Edits to a minibinder against the Tannerella S23 ribosomal protein

The target was the S23 ribosomal protein from Tannerella, or possibly one domain of it.

Target sequence: MSREIRTHKDLLVWQQGMELVVLVYRMTWTFPKYEIYALSNQMQRAAVSIPTNVAEGFGRRGRQELVQFLYIALGSASEVETLLIIAERLNYINHESFRKTEELLDNIIRMIGGLIRSIKQKE

Starting binder sequence: SKARKELAKLVRELEEAVKKEESFEKLIEIIEKIAKVAKENGISEDIIEAAEEAIFKVKNADSYSGFSSDIAYFLQLVQGWLWLEDMDDDDDD

Co-folded model of the target and the binder:
């Protein structure tokens, strides 16, 4: 039987992480230009870190290394969440955009946590 | 394994049903089948709990937006389990 998961691209958490990256880039495009090297940059880097660490973890062969990269992705997700709240409090994004992004981010966090738990349970 | 093959088939069925926005009844049917396979094989309490939550949400929702995140989470748990099974069987890839 061939594998159902062939690469990290087949993982829902990676796919939703990529959607978050696009959403963050589009969102930060509307921020004031003086944020380009500040809030906008920080949000973009934190968002990119999520799917890239998921991908790197799944490129490793050890379960311990996979867990380490998943925890890094989880930390980046917490960073995006904090930066998203800052952007909302500064009125850089409206309530609808905030809620939509927050829901996607919550799904990603739950998925990463579920993967970590699954790996630990198989030990 | 037989459970892995059956779960893989059912996961694909659920993914297609969601993409086509099939009836809520159809979604519940597929989720219940996945949960049954998981229970019969002692696979994961998290999968069974996620199935129960997803079914509850589908039964109480007015639209797909009311449960789409719960089904996605459930799917990811099952896909994660399938991936870990493949990892154990094929460490060289």
């Amino acid at each position: 039987m061939s594998r159902e998961i062939r690469t990290h691209k087949d993982l829902l958490v990676w796919q939703q992480g990529m959607e978050l990256v696009v959403l963050v880039y589009r969102m930060t495009w509307t921020f004031p230009k003086y944020e380009i090297y500040a809030l906008s940059n920080q949000m973009q880097r934190a968002a990119v870190s999520i799917p890239t660490n998921v991908a790197e973890g799944f490129g490793r062969r050890g379960r311990q290394e996979l867990v380490q990269f998943l925890y890094i992705a989880l930390g980046s997700a917490s960073e995006v969440e904090t930066l998203l709240i800052i952007a909302e409090r500064l009125n850089y994004i409206n309530h609808e955009s905030f809620r939509k992004t927050e829901e996607l981010l919550d799904n990603i966090i739950r998925m990463i946590g579920g993967l970590i738990r699954s790996i630990k349970q198989k030990e | 394994s037989k459970a892995r093959k059956e779960l893989a088939k059912l996961v694909r069925e659920l993914e297609e049903a969601v993409k086509k926005e099939e009836s809520f009844e159809k979604l519940i049917e597929i989720i219940e089948k996945i949960a049954k396979v998981a229970k019969e094989n002692g696979i994961s309490e998290d999968i069974i709990e996620a199935a129960e939550e997803a079914i509850f949400k589908v039964k109480n929702a007015d639209s797909y937006s009311g449960f789409s995140s719960d089904i996605a989470y459930f799917l990811q748990l099952v896909q994660g389990w399938l991936w870990l099974e493949d990892m154990d069987d094929d460490d060289d890839d």

All structures and outcomes here were computed rather than measured, so every statement about binding is a prediction from a modeled interface.

Trial 1. Y73W/D93S was expected to hurt binding. In the starting design, Y73 on the binder's helix 4 lay against target R110, while D93, at the binder's C-terminus, had no lasting contact. The variant could not be placed reliably on the target. The bulkier tryptophan was the likelier cause, since it replaced an interface residue, but the edits were not separated. The starting sequence remained the working design.

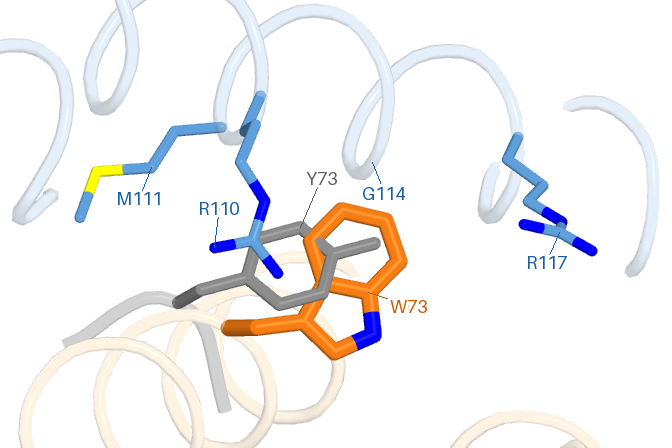
Y73W near target R110, M111, G114 and R117, with the old side chain in gray, the new one in orange and the target's residues in blue. The close-ups each come from a single predicted structure, whose polar contacts are dashed; a bond that most other predictions lack is treated as absent in the text.

Trial 2. S69N, in helix 4, left predicted binding about the same. Serine grazed target N107 and R110, and asparagine extended that faint contact to target E103. Neither small polar side chain engaged the surface firmly, which probably explained the indifference. The edit was not kept.

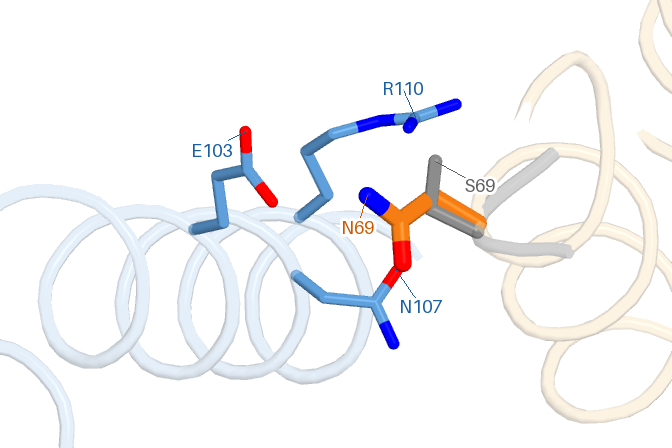
S69N beside target E103, N107 and R110.

Trial 3. A72P/Q79R came out behind in the prediction. Both positions lay in helix 4, where A72 had brushed target L12, Q16 and M111, and Q79 had rested on target L12. The variant had no dependable binding geometry. Proline lacks a backbone NH and can disrupt a helix, while arginine brought length and charge next to a leucine. Either could have been responsible, and both were dropped.

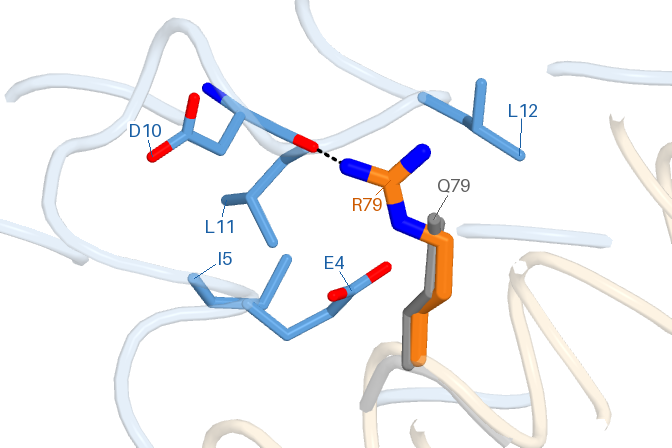
Q79R near target I5, D10, L11 and L12.

Trial 4. A8S/M87L was computed to be roughly neutral. In helix 1, serine only skimmed target E4, which alanine had pressed against. In helix 4, M87 had been in slight contact with target R61, R63 and L66, whereas leucine settled against R61 alone. Binder D86 also gained a salt bridge to target R61. These small gains and losses may have offset each other, and the working design was unchanged.

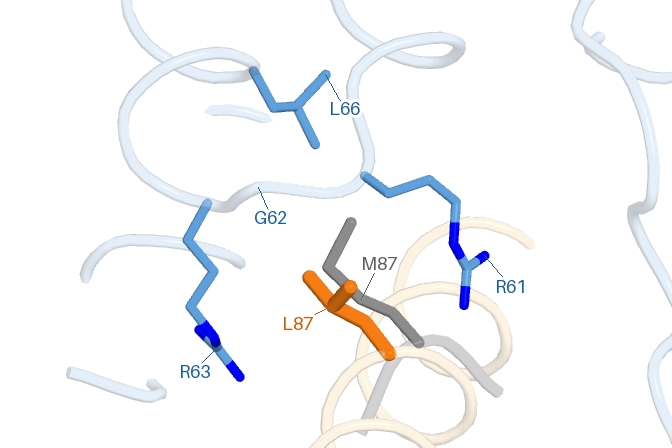
M87L with target R61, G62, R63 and L66.

Trial 5. Y73W/D86Q was predicted to diminish binding. The edits replaced the tyrosine that lay against target R110 and a helix 4 aspartate that lay against target R3, and the model found no trustworthy arrangement for the complex. Y73W had now appeared with different partners in two unfavorable variants, which cast suspicion on tryptophan without isolating its effect. The pair was discarded.

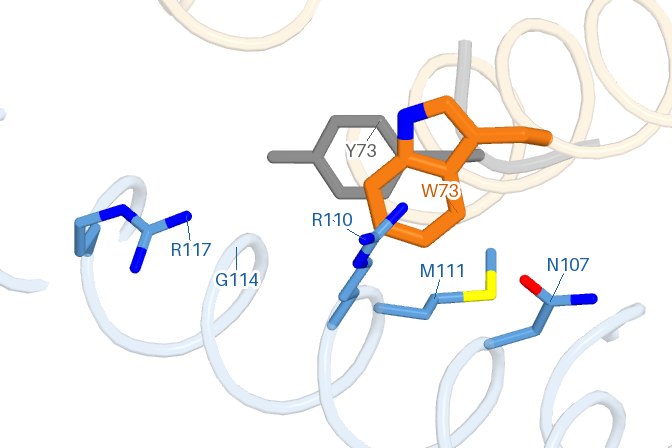
Y73W among target N107, R110, M111, G114 and R117.

Trial 6. R12N, in helix 1, made no appreciable difference to the prediction. Arginine and asparagine each made only glancing contact with target E4, so the positive charge seemed to contribute little. Elsewhere, binder Q76 gained a hydrogen bond to the backbone of target V13, and binder D86 lost its contact with target R3. The working design kept R12.

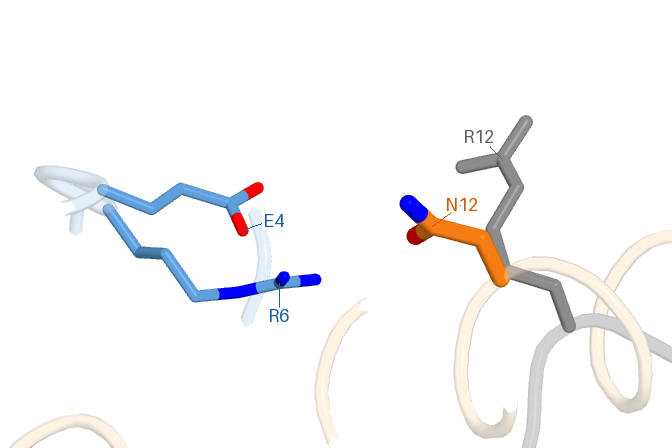
R12N near target E4 and R6.

Trial 7. G80K was expected to reduce affinity. G80 sat on the target-facing side of helix 4, just touching target L115, and with lysine there the binder could not be positioned with any certainty. The glycine probably let the two helices approach closely, leaving no room for a long, charged side chain beside the leucine. Glycine was retained.

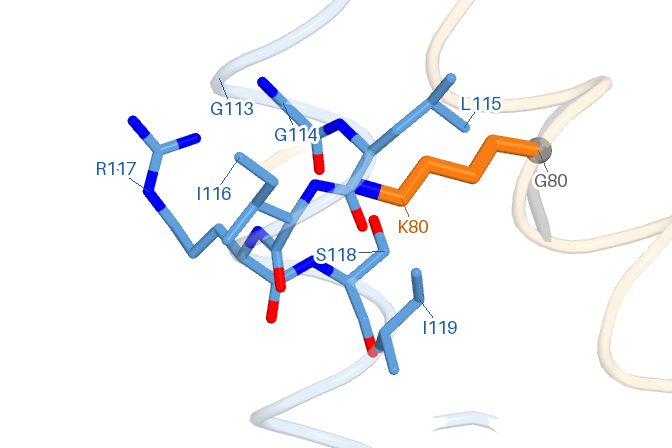
G80K, with the variant laid onto the earlier design's pose, near target G114, L115, S118 and I119.

Trial 8. W83F/D86Q was expected to enhance affinity. In helix 4, W83 had lain against target I5, F58 and L66, and the smaller phenylalanine kept I5 and F58. Q86 gave up the aspartate's contact with target R3, instead resting on target I5 and hydrogen bonding to its backbone. Binder Y73 also reached target M111, and binder Q76 gained a hydrogen bond to the backbone of target V13. A compact ring and a neutral amide may have let the helix seat better, although neither edit could be credited alone. This became the working design, and the presence of D86Q in it strengthened the suspicion against Y73W.

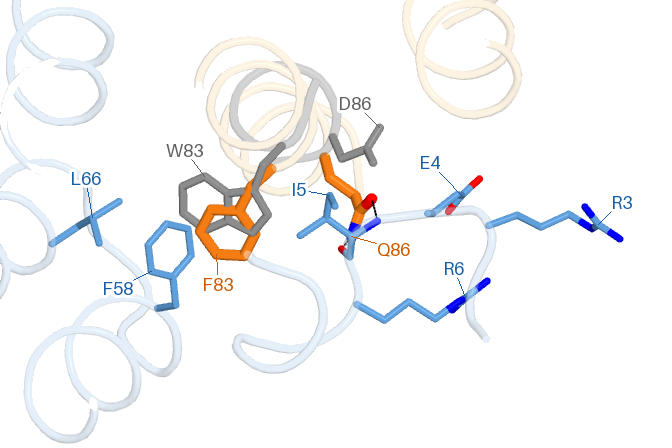
W83F/D86Q with target R3, I5, F58 and L66.

Trial 9. Y73D was computed to be strongly unfavorable. In the working design, Y73 lay across target R110 and M111 and hydrogen bonded to target R117. With aspartate, no reliable complex emerged. An acid might have seemed a good match for the arginines, but it was probably too short to replace the hydrogen bond and had no ring to cover the methionine. Tyrosine stayed.

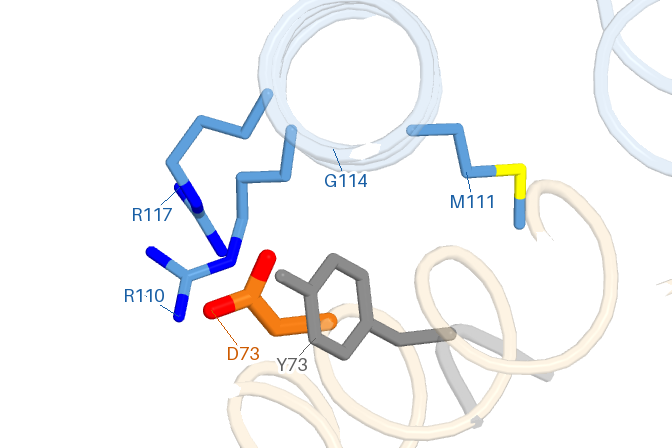
Y73D near target R110, M111, G114 and R117.

Trial 10. Q79E/L84I came out far behind in the prediction, and its placement on the target was uncertain. In helix 4, Q79 had contacted target I5 and L11 and hydrogen bonded to the backbone of target D10 and L12, while L84 had leaned on target I119 and K122. Glutamate lacks the amide's hydrogen bond donor and would bring a negative charge near target D10. Isoleucine branches close to the backbone and may have fitted less well than leucine. The blame could not be divided, and neither edit was kept.

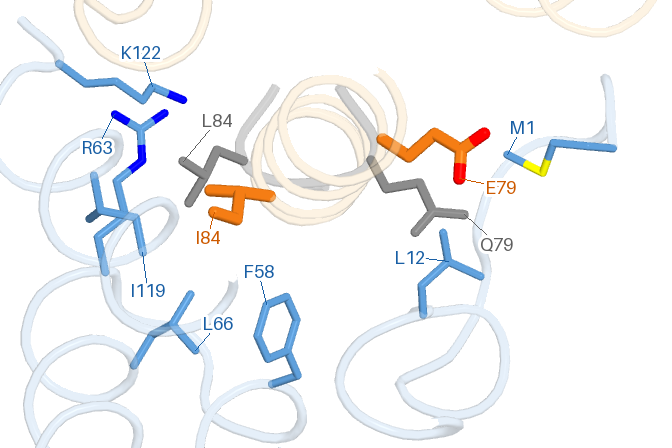
Q79E/L84I with target L12, F58, R63, L66, I119 and K122.

Trial 11. M87W was predicted to boost binding. Methionine had only brushed target R60, R61 and R63. Tryptophan nestled against target F58, R61, G62, R63 and L66, and its backbone hydrogen bonded to R61. The broad indole apparently filled a site that methionine, and leucine in trial 4, had covered only partly. Binder Y73 gained contact with target G114, and binder L82 and F83 with target R6. Binder Q79 and F83 lost contact with target I5, and Q86 lost its hydrogen bond to that residue's backbone. The edit joined W83F/D86Q in the working design.

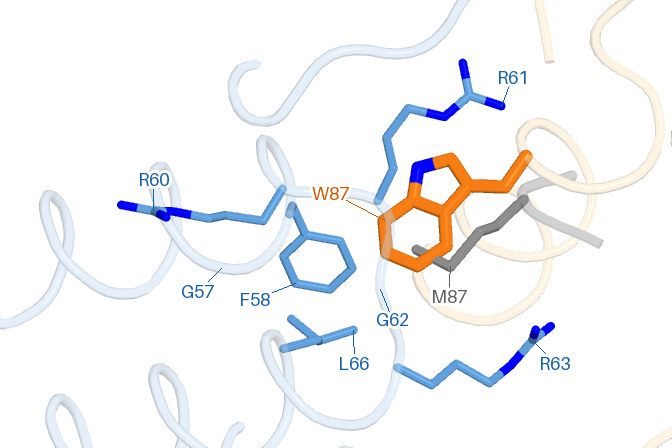
M87W with target F58, R61, G62, R63 and L66.

Trial 12. A8K/D70M was expected to hurt binding badly. A8, in helix 1, had lightly touched target R6, and D70, in helix 4, had formed a salt bridge with target R110. The model could not settle on a position for the variant. Methionine could not preserve the salt bridge, and lysine introduced a positive charge near an arginine, so either edit might have done the damage. Both were rejected.

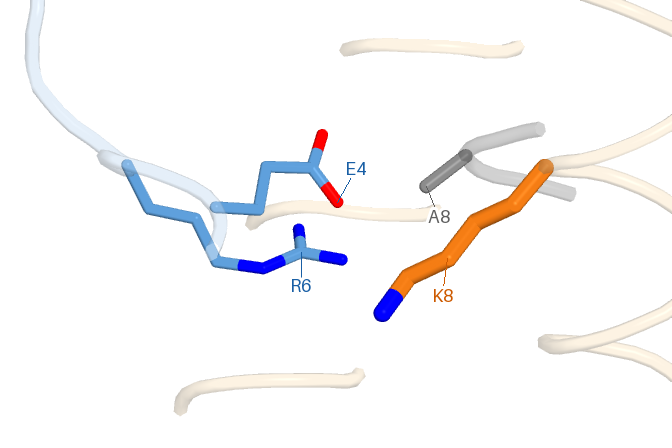
A8K near target E4 and R6.

Trial 13. E16K, in helix 1, came out about level in the prediction. Neither glutamate nor lysine held a contact with the target, which was probably why the charge reversal was tolerated. Binder R12 gained a salt bridge to target E4, but this brought no clear overall advantage, and the edit was not carried forward.

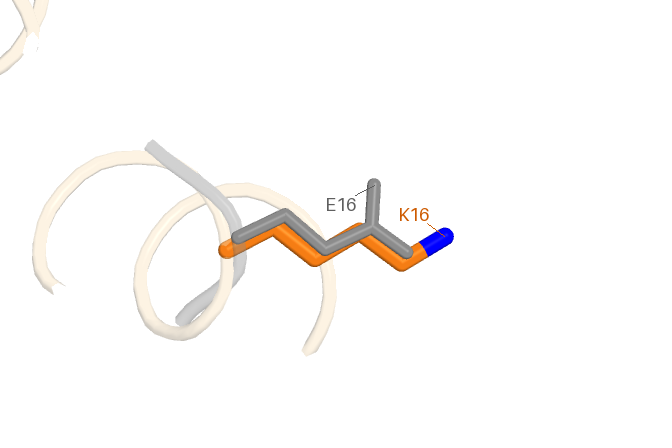
E16K, with no target residue close enough to be drawn.

Trial 14. Q76N, in helix 4, was expected to enhance affinity greatly. Glutamine had hydrogen bonded to the backbone of target L12 and V13 and lain against target V13, M111 and L115. Asparagine, shorter by a methylene, stayed against M111 and L115 and hydrogen bonded to the backbone of M111 instead. Binder Q79 gained contact with target L11, while binder L82 lost its contact with target R6 and Q86 its hydrogen bond to the R6 backbone. These exchanges did not by themselves explain so large a gain, though the shorter amide may have allowed a closer fit. Q76N entered the working design.

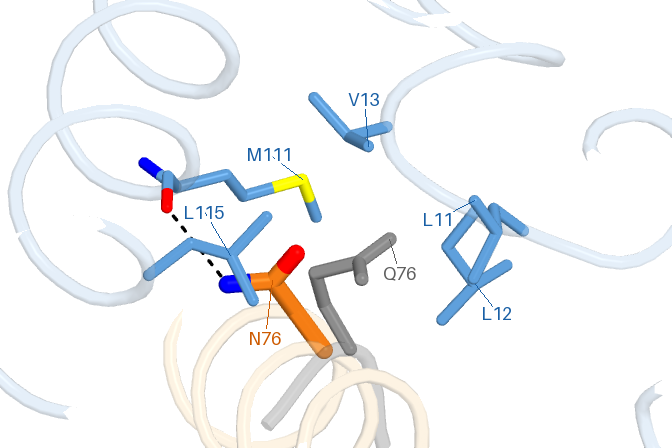
Q76N with target L11, L12, V13, M111 and L115.

Trial 15. Y73D/D89E was predicted to diminish binding sharply. Y73 had covered target R110, M111 and G114 and hydrogen bonded to target R117, whereas D89, late in helix 4, had no persistent contact. No credible bound arrangement was found. Since Y73D alone had been strongly unfavorable in trial 9, the lost tyrosine was probably explanation enough. The working design stood.

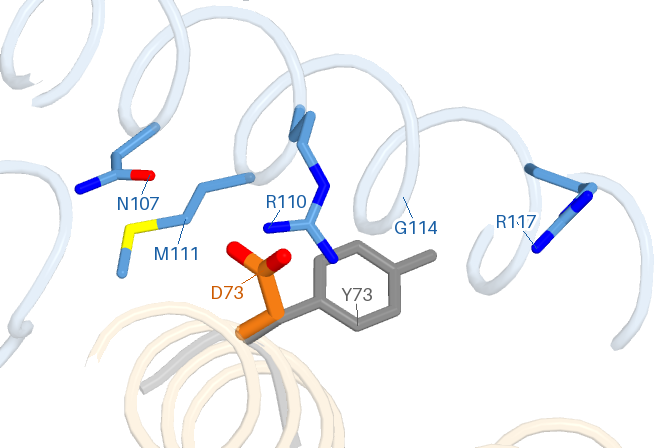
Y73D, with the variant laid onto the earlier design's pose, near target R110, M111, G114 and R117.

Trial 16. D46M, in helix 3, was expected neither to help nor to hurt. Aspartate had formed a salt bridge with target R117, while methionine spread along target G114, R117, S118 and Q121. The wider contact seemed to repay the lost charge pair and no more, so D46 was kept.

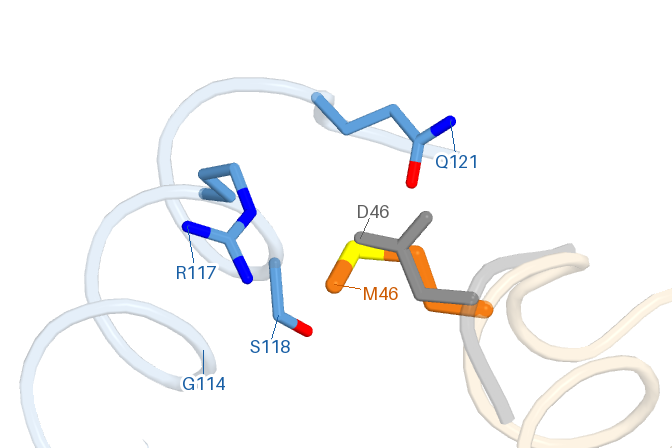
D46M beside target G114, R117, S118 and Q121.

Trial 17. With I48V/Y73D, predicted affinity fell steeply. I48, in helix 3, had no stable contact with the target, although shortening it could have affected the binder's own packing. Y73D again removed the ring from target R110, M111 and G114 and the hydroxyl from target R117, and again the complex was poorly defined. Y73D was the likely cause, and neither edit was adopted.

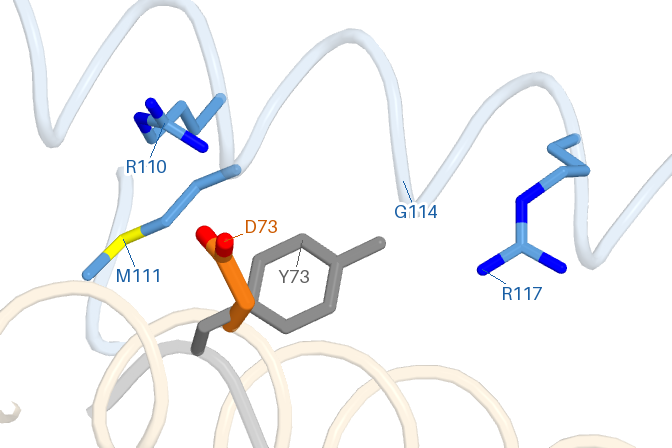
Y73D facing target R110, M111, G114 and R117.

Trial 18. N76M was computed to be unfavorable. Methionine kept the contacts with target M111 and L115 and reached target L11, L12 and V13, but lost the hydrogen bond to the M111 backbone. Touching more hydrophobic surface was therefore not enough. Together with the result for glutamine, this suggested that the site suited a short polar side chain better than a long one. N76 was retained.

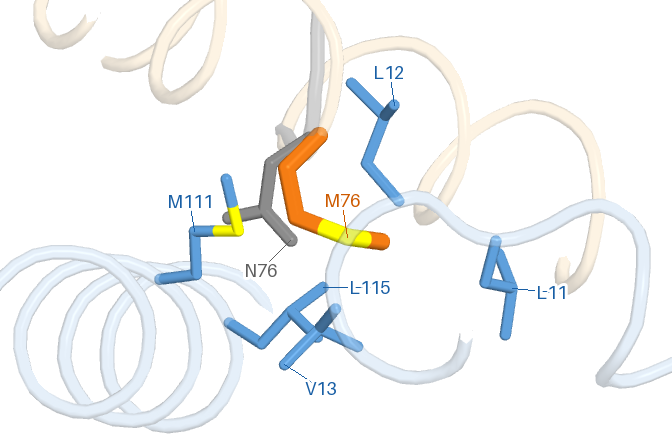
N76M with target L11, L12, V13, M111 and L115.

The best design overall was the working design from trial 14, which carried Q76N/W83F/D86Q/M87W and came out far ahead of the start in the prediction, with a confidently modeled interface.

Final binder sequence: SKARKELAKLVRELEEAVKKEESFEKLIEIIEKIAKVAKENGISEDIIEAAEEAIFKVKNADSYSGFSSDIAYFLNLVQGWLFLEQWDDDDDD

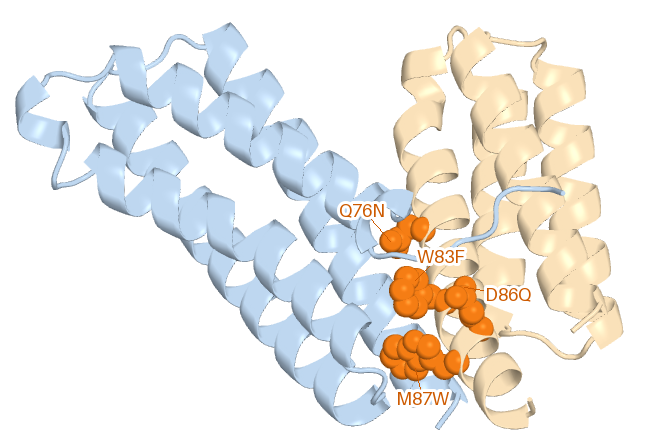
The whole final complex, with the target in pale blue, the binder in pale orange and the side chains that differ from the start as orange spheres.

The predictions favored an interface carried mainly by the binder's helix 4. They preferred tyrosine at 73, with its ring on target R110, M111 and G114 and a hydrogen bond to target R117, and a short amide at 76, bonded to the backbone of target M111. Position 87 did best with a large aromatic against target F58, L66 and the R61 to R63 segment. Phenylalanine at 83 and glutamine at 86, favored as a pair, both ended up against target I5, with the ring also meeting target R6, T7, L11 and F58. Binder Q79 hydrogen bonded to the backbone of target D10 and L12, and binder L75, L77, L82 and L84 supplied further packing.

Around this core, binder D46, D70, E85, D88 and D91 paired with target R117, R110, K122, R63 and R61, respectively, although methionine served about as well at 46. Edits at binder positions 12, 16 and 69 mattered little. The predictions argued most directly against aspartate at 73, lysine in place of G80 and longer side chains at 76. Tryptophan at 73, proline at 72, charged residues at 79, isoleucine at 84, lysine at 8 and methionine at 70 were also suspect, but each was disfavored only in combination with another edit.